Designing a nanobody against ClpS

A tyrosine on a helix, with acidic residues and aliphatic side chains nearby, marks this site on the ATP-dependent Clp protease adaptor ClpS from Chitinophagales. All structures and binding outcomes here come from computation, not experiment.

Target sequence: METEVLPIEKVAGPDTTGGARVILFNDDYHTFDEVIYQLILAINCSYKVGEKMAQTVHTEGKCLVYVGPMEECLSVSAILEEIDLKTQIDFD

Starting nanobody: QVKLEESGGGSVQAGGSLRLSCAASGHFFRIIIGGWFRQVPGKEREGVARIDASSGRTWYADSVRDRFTISQDNAKNTVYLQMNSLKLEDTAIYYCTLLVRLEDDPDDAILVWGQGTQVTVSS

Predicted complex (target, then binder):
Amino acid sequence: METEVLPIEKVAGPDTTGGARVILFNDDYHTFDEVIYQLILAINCSYKVGEKMAQTVHTEGKCLVYVGPMEECLSVSAILEEIDLKTQIDFD
Amino acid sequence: QVKLEESGGGSVQAGGSLRLSCAASGHFFRIIIGGWFRQVPGKEREGVARIDASSGRTWYADSVRDRFTISQDNAKNTVYLQMNSLKLEDTAIYYCTLLVRLEDDPDDAILVWGQGTQVTVSS
């Protein structure tokens, strides 16, 4: 799911503004299917999309998995980190 | 296509035990990951336990660790949640989830959710 970036100053409160990104990082203790399962829960993607992201994490060390308002990124990060996956939220 | 049937919920006094079952049925599938979630009305759904069907590796939420045990019976396509030493805080609707691989498309899988079963713990 892609969300267009919006200027922070045009919407009510900083919590409703777009422009954040969730980055998922590699680790050596989760299986591919565990990562994919958690991605489906977090971003409501298909298995094949989650598999592609997990492959990118494995080969490149990290993958952009979500773009959207900070509130949504915080929720995605929280779901991923429930099983100790490592994430970071970047914003402009 | 793949249907989940949850059972074993109900009412129990604090300190008691319940065993939830999640039986999957359908044509040409296998379970990859089994899981249980719970939700108190008005609150966000939370993960409770998961099991990788091939390795048997498990995960538990900190709030249930050492009290709940997830297990599987692959011959019956069933995942179980044994809940011991139940607390008032365990009262919730419990949902089974399964990540299943469809044999008709072995490169793909789907996540299937159960309808939910109520667990009520009273003092």

Numbering runs sequentially along each chain, not by an antibody scheme. Residues belong to the binder unless labelled as the target's. Each round alters the baseline, the best design so far.

Problem 1. Identify the impact of I32L, in CDR1, on predicted binding strength.

Solution. Predicted binding is essentially unaffected, and the baseline stands. Leucine rests against target D33 as its isomer does, and D52 adds a hydrogen bond to target T31 without evident benefit.

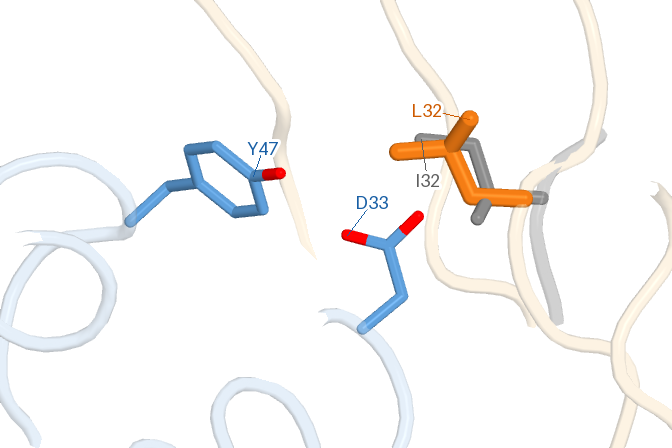
I32L near target D33 and Y47, with the old side chain gray, the new one orange and target residues blue. Only one of the repeated predictions is pictured each time, with dashes for its possible hydrogen bonds; the text follows the consensus of the predictions, so the two can differ.

Problem 2. What would you expect from L99R, in CDR3?

Solution. Expect much weaker binding. L99 lies against target Y37 and Y47, whereas the arginine variant has no reliable placement. This aromatic patch probably accommodates a charge poorly.

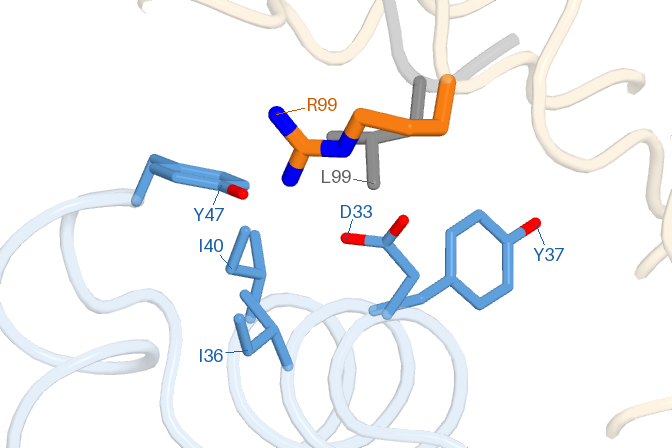
L99R near target Y37, I40 and Y47.

Problem 3. Would you keep or drop T97R/A109G, both in CDR3?

Solution. Drop it; predicted binding suffers badly. In the baseline, T97 hydrogen-bonds to target Y37 and A109 touches target Y47. The variant cannot be positioned with confidence. Arginine may crowd the tyrosine, but this round cannot separate the substitutions.

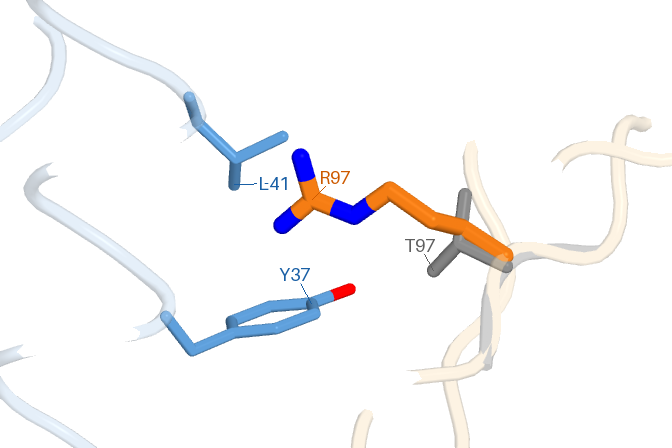
T97R, overlaid on the baseline pose, near target Y37 and L41.

Problem 4. How does D108Y, in CDR3, affect predicted binding?

Solution. Predicted strength decreases. Aspartate sits against target K48, while tyrosine finds no lasting partner. The ring offers nothing to the interface, though the lost contact may not explain the decline.

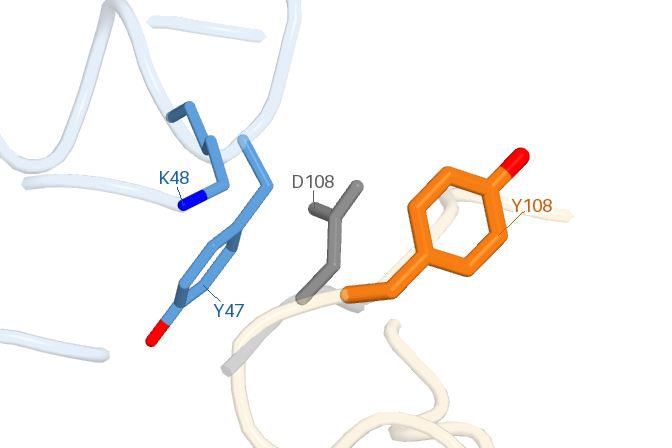
D108Y near target Y47 and K48.

Problem 5. What would you expect if I33M were applied to CDR1?

Solution. Expect stronger binding, probably; this becomes the baseline. Isoleucine touches target D33, E34 and Y37, and methionine keeps the last two. G35 gains a backbone hydrogen bond to target Y37, R50 bonds to target Q38, and W59 shifts from target E82 to E34. A flexible, unbranched chain may let its neighbors settle closer.

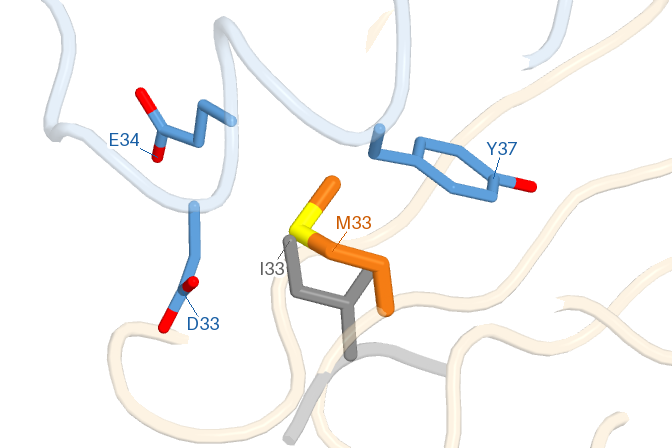
I33M near target D33, E34 and Y37.

Problem 6. Would you keep G34L/R57Y, which spans CDR1 and CDR2?

Solution. Drop it; modelled binding falls sharply, with no trustworthy pose. In the baseline, G34 makes a backbone hydrogen bond to target Y37, while R57 bonds to the backbone of target Y29 and forms a salt bridge with target E34. Added bulk, lost charge or both could be responsible.

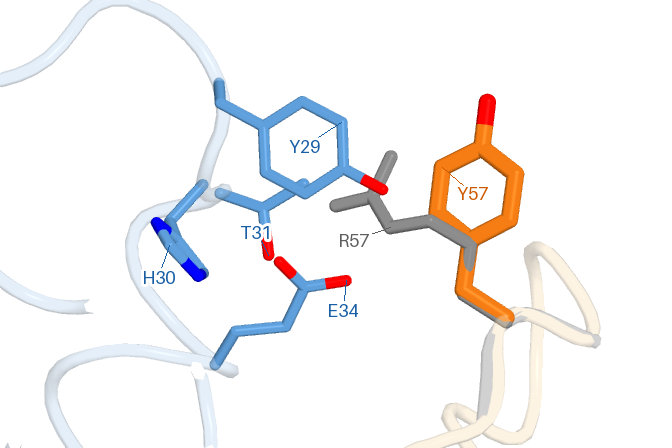
R57Y, overlaid on the baseline pose, near target Y29, T31 and E34.

Problem 7. Identify the impact of T97S/R101Q, both in CDR3.

Solution. Predicted strength barely moves, so the baseline stays. Serine preserves the backbone hydrogen bond to target Y37, while glutamine gives up the salt bridge from R101 to target D33. That bridge appears dispensable, at least in this pairing.

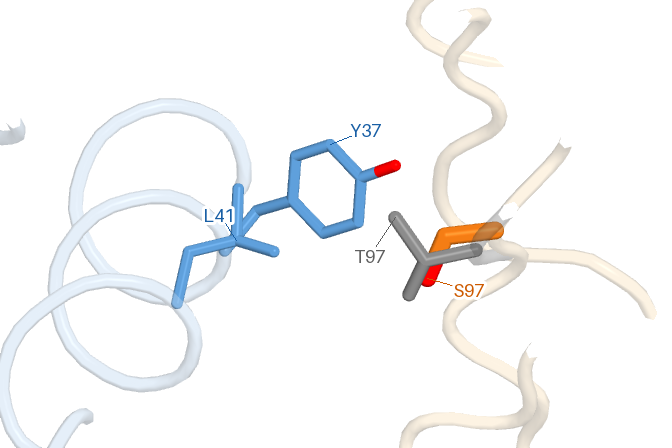
T97S near target Y37 and L41.

Problem 8. What would you expect from G34S, in CDR1?

Solution. Expect far weaker binding. The glycine's backbone hydrogen bond to target Y37 gives way to a glancing contact, and T97 loses its bond to the same tyrosine. Even a small side chain seems to disturb this close approach.

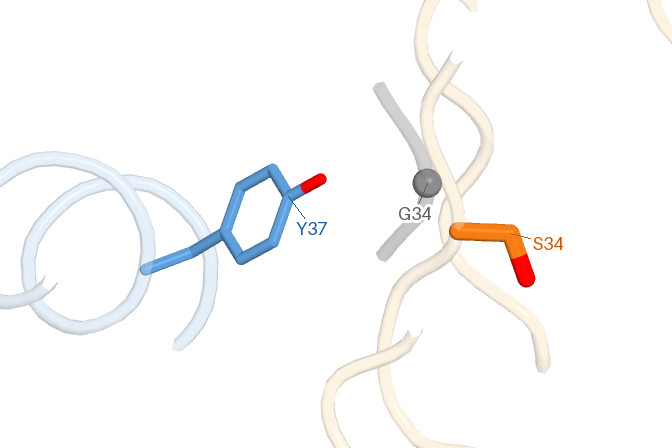
G34S near target Y37.

Problem 9. Would you keep or drop the CDR3 variant L99Y/R101M?

Solution. Drop it; predicted binding suffers greatly, and the pose is uncertain. L99 normally covers target Y37 and Y47, and R101 pairs with target D33. Round 7 tolerates losing that pairing, so suspicion falls on tyrosine's bulk or hydroxyl, although methionine is not cleared.

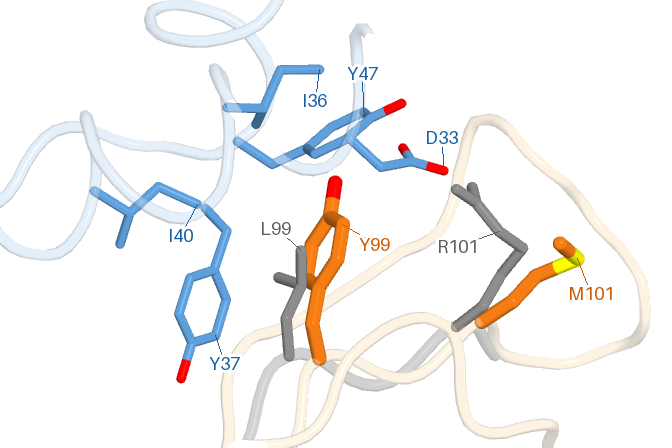
L99Y/R101M near target D33, Y37, I40 and Y47.

Problem 10. Identify the impact of G35V, in CDR1.

Solution. Predicted strength decreases steeply. Valine presses on target Y37 in place of glycine's backbone hydrogen bond. R50 loses its salt bridge to target E82, and R57 and W59 lose packing too, suggesting that the added bulk displaces the binder.

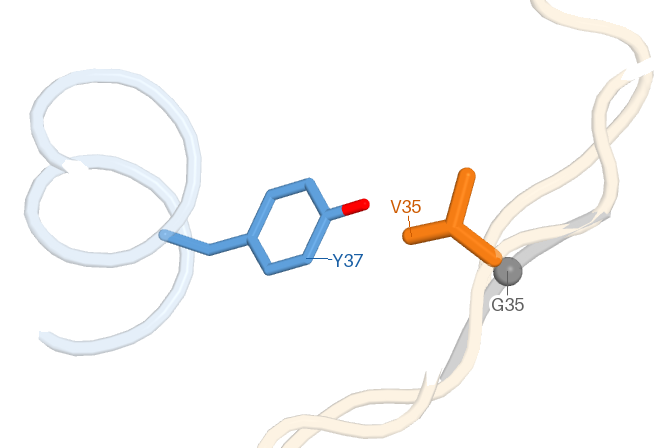
G35V near target Y37, with the old binder overlaid on the new pose.

Problem 11. What would you expect from G35Y at the same position?

Solution. Expect much weaker binding. Glycine brings its backbone up to target Y37, but with tyrosine no dependable complex emerges. As with valine, lack of room is the likely cause.

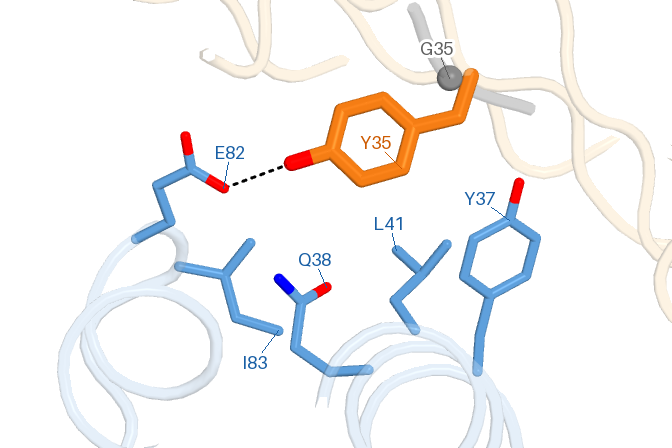
G35Y near target Y37, Q38 and L41.

Problem 12. Would you keep M33R, in CDR1?

Solution. Drop it; computed binding is far poorer, with no convincing pose. Methionine lies against target E34 and Y37. Despite the acids nearby, this position seems to call for nonpolar packing more than an opposite charge.

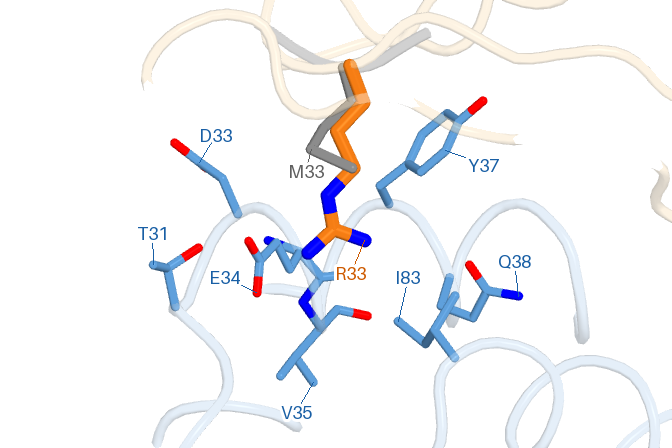
M33R, overlaid on the baseline pose, near target D33, E34 and Y37.

Problem 13. How does T97N/D108Q, in CDR3, affect predicted binding?

Solution. Predicted strength increases, and both substitutions enter the baseline. Where T97 offers a backbone bond, asparagine both hydrogen-bonds to and packs against target Y37. Glutamine leaves target K48, and G47 loses its backbone bond to target E82. A better fit around the tyrosine is plausible, but neither substitution can take the credit alone.

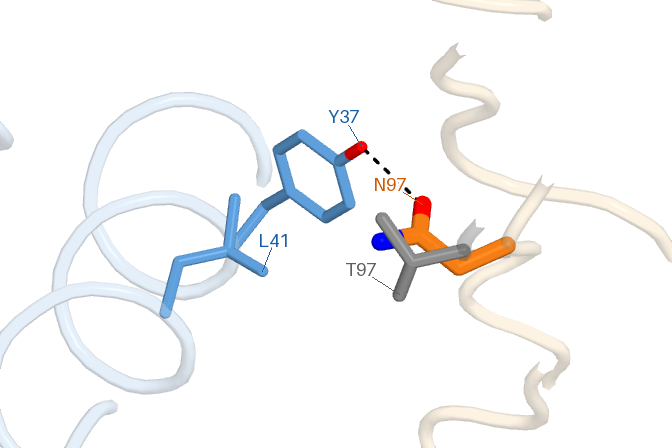
T97N near target Y37 and L41.

Problem 14. What would you expect from A109G alone, in CDR3?

Solution. Expect roughly unchanged binding; alanine stays. Removing its methyl leaves only a faint contact with target Y47, which seems to matter little. This points toward T97R as the trouble in round 3, although the baseline differs.

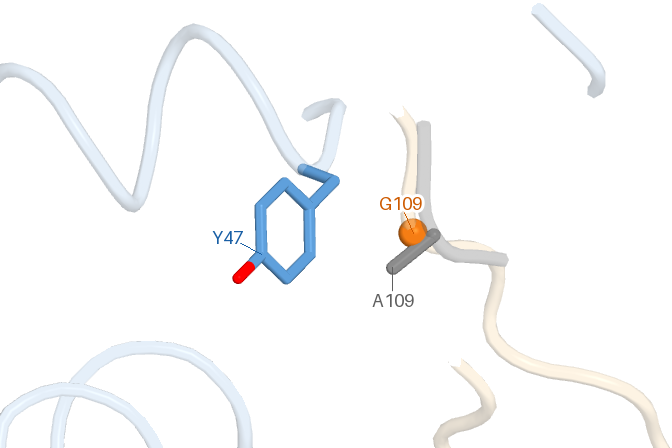
A109G near target Y47.

Problem 15. Would you keep or drop R50H, in CDR2?

Solution. Keep it as the new baseline; predicted binding improves. Arginine bonds to target Q38 and forms a salt bridge with target E82. Histidine instead hydrogen-bonds to target E34 and nestles against target Y37 and I83. G47 regains its bond to target E82, and D52 no longer sits near the like charge of target E34. A compact polar ring apparently fits better than a long cation.

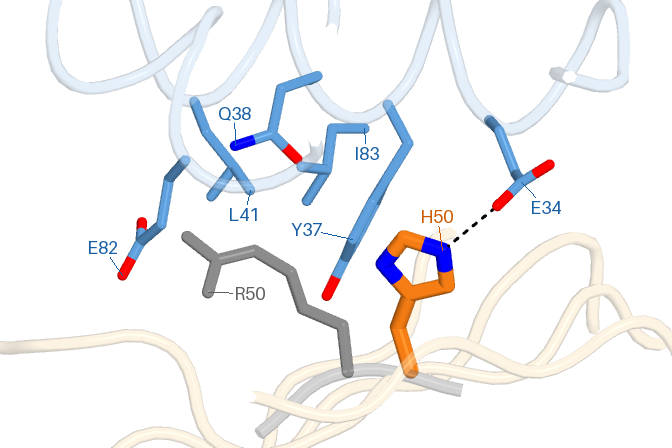
R50H near target E34, Y37, E82 and I83.

Problem 16. Identify the impact of L99F, in CDR3.

Solution. Predicted strength is about the same, so leucine remains. Phenylalanine keeps leucine's contacts with target Y37, I40 and Y47 and adds target I36, but I32, M33 and F37 each lose a contact. The patch seems to accept a larger nonpolar group without rewarding it.

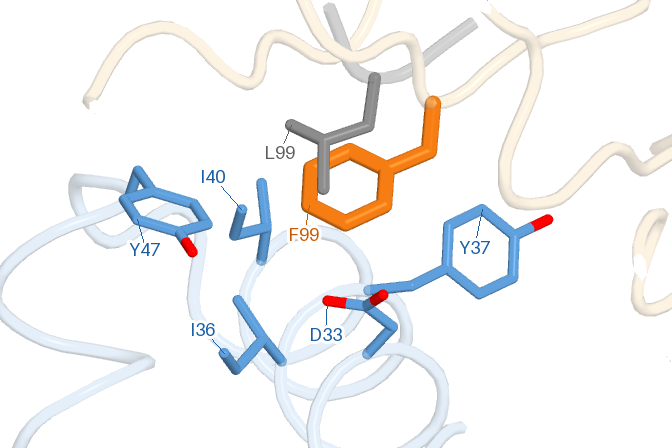
L99F near target I36, Y37, I40 and Y47.

Problem 17. What would you expect from H50F/N97H, in CDR2 and CDR3?

Solution. Expect weaker binding, likely. Phenylalanine packs against target Y37, L41, E82 and I83 but cannot make H50's hydrogen bond to target E34. H97 keeps the bond to target Y37 and reaches target L41. The missing polar contact may outweigh the new packing, though either substitution could be at fault.

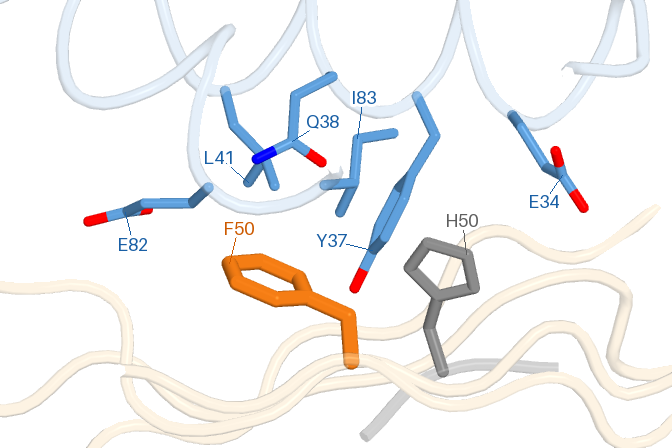
H50F near target E34, Y37, L41 and I83.

Problem 18. Would you keep I32L, in CDR1, on the present baseline?

Solution. Either way; predicted binding hardly shifts, and isoleucine stays. I32 now touches target D33 and Y47, while leucine retains only the tyrosine, and G35 loses its bond to target Y37. The contacts do not explain why these losses cost so little.

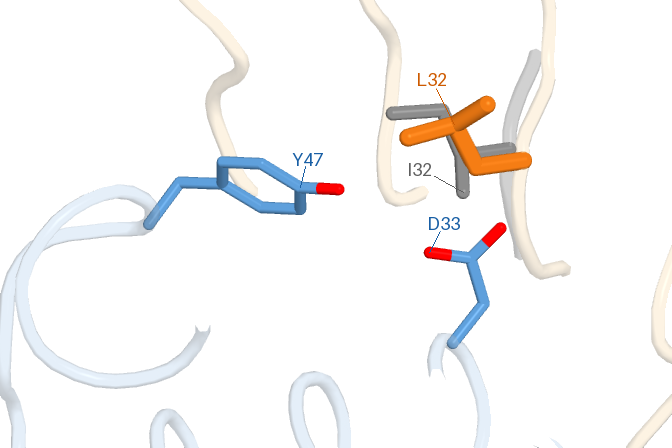
I32L near target D33 and Y47.

Problem 19. Identify the impact of A109L, in CDR3.

Solution. Predicted strength decreases, and the baseline holds. Leucine touches target Y47 as alanine does, but I32, L99 and R101 all lose their contacts with that ring. The larger side chain probably keeps them away.

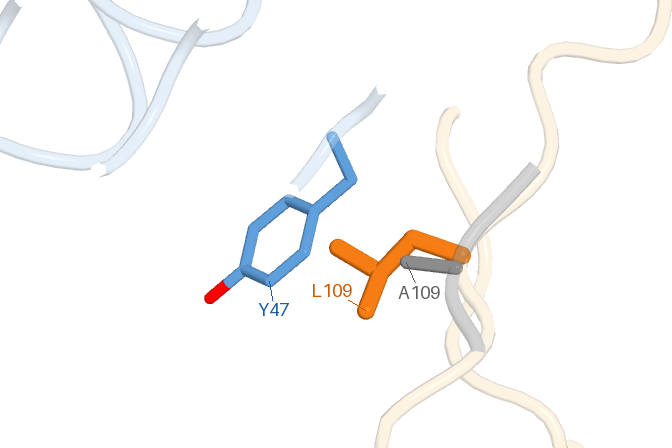
A109L near target Y47.

The best design carries I33M/R50H/T97N/D108Q. It has a confidently modelled interface and is predicted to bind far better than the starting nanobody.

Final sequence: QVKLEESGGGSVQAGGSLRLSCAASGHFFRIIMGGWFRQVPGKEREGVAHIDASSGRTWYADSVRDRFTISQDNAKNTVYLQMNSLKLEDTAIYYCNLLVRLEDDPDQAILVWGQGTQVTVSS

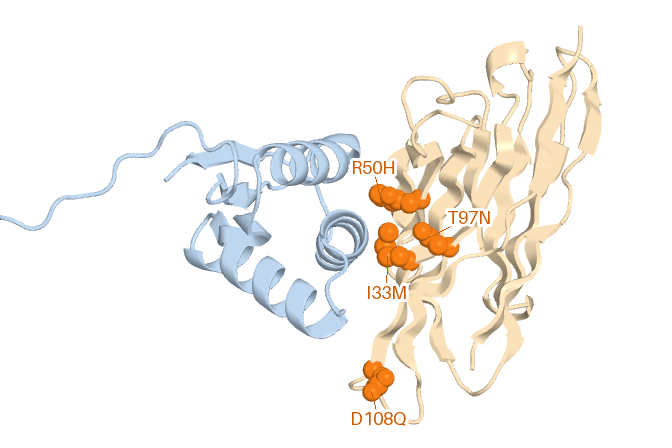
The final complex, with the target pale blue, the binder pale orange and side chains that differ from the start as orange spheres.

The predictions favor a binder that closely surrounds target Y37. That means glycine at 34 and 35, flexible nonpolar methionine at 33, leucine or phenylalanine at 99, and a modest polar residue at 97, with asparagine favored alongside Q108. Histidine at 50 combines packing with a hydrogen bond to target E34. Beside target Y47, position 109 is best kept small, and 32 accepts isoleucine or leucine.

Around this core, R57 pairs with target E34, W59 covers target E82 and I83, and framework F37 and W113 meet target L41, though none of these is tested alone. The predictions argue against side chains at 34 or 35, arginine at 33, 99 and probably 97, tyrosine at 108, and bulk at 109. On this acidic surface, close fit appears to count for more than added positive charge.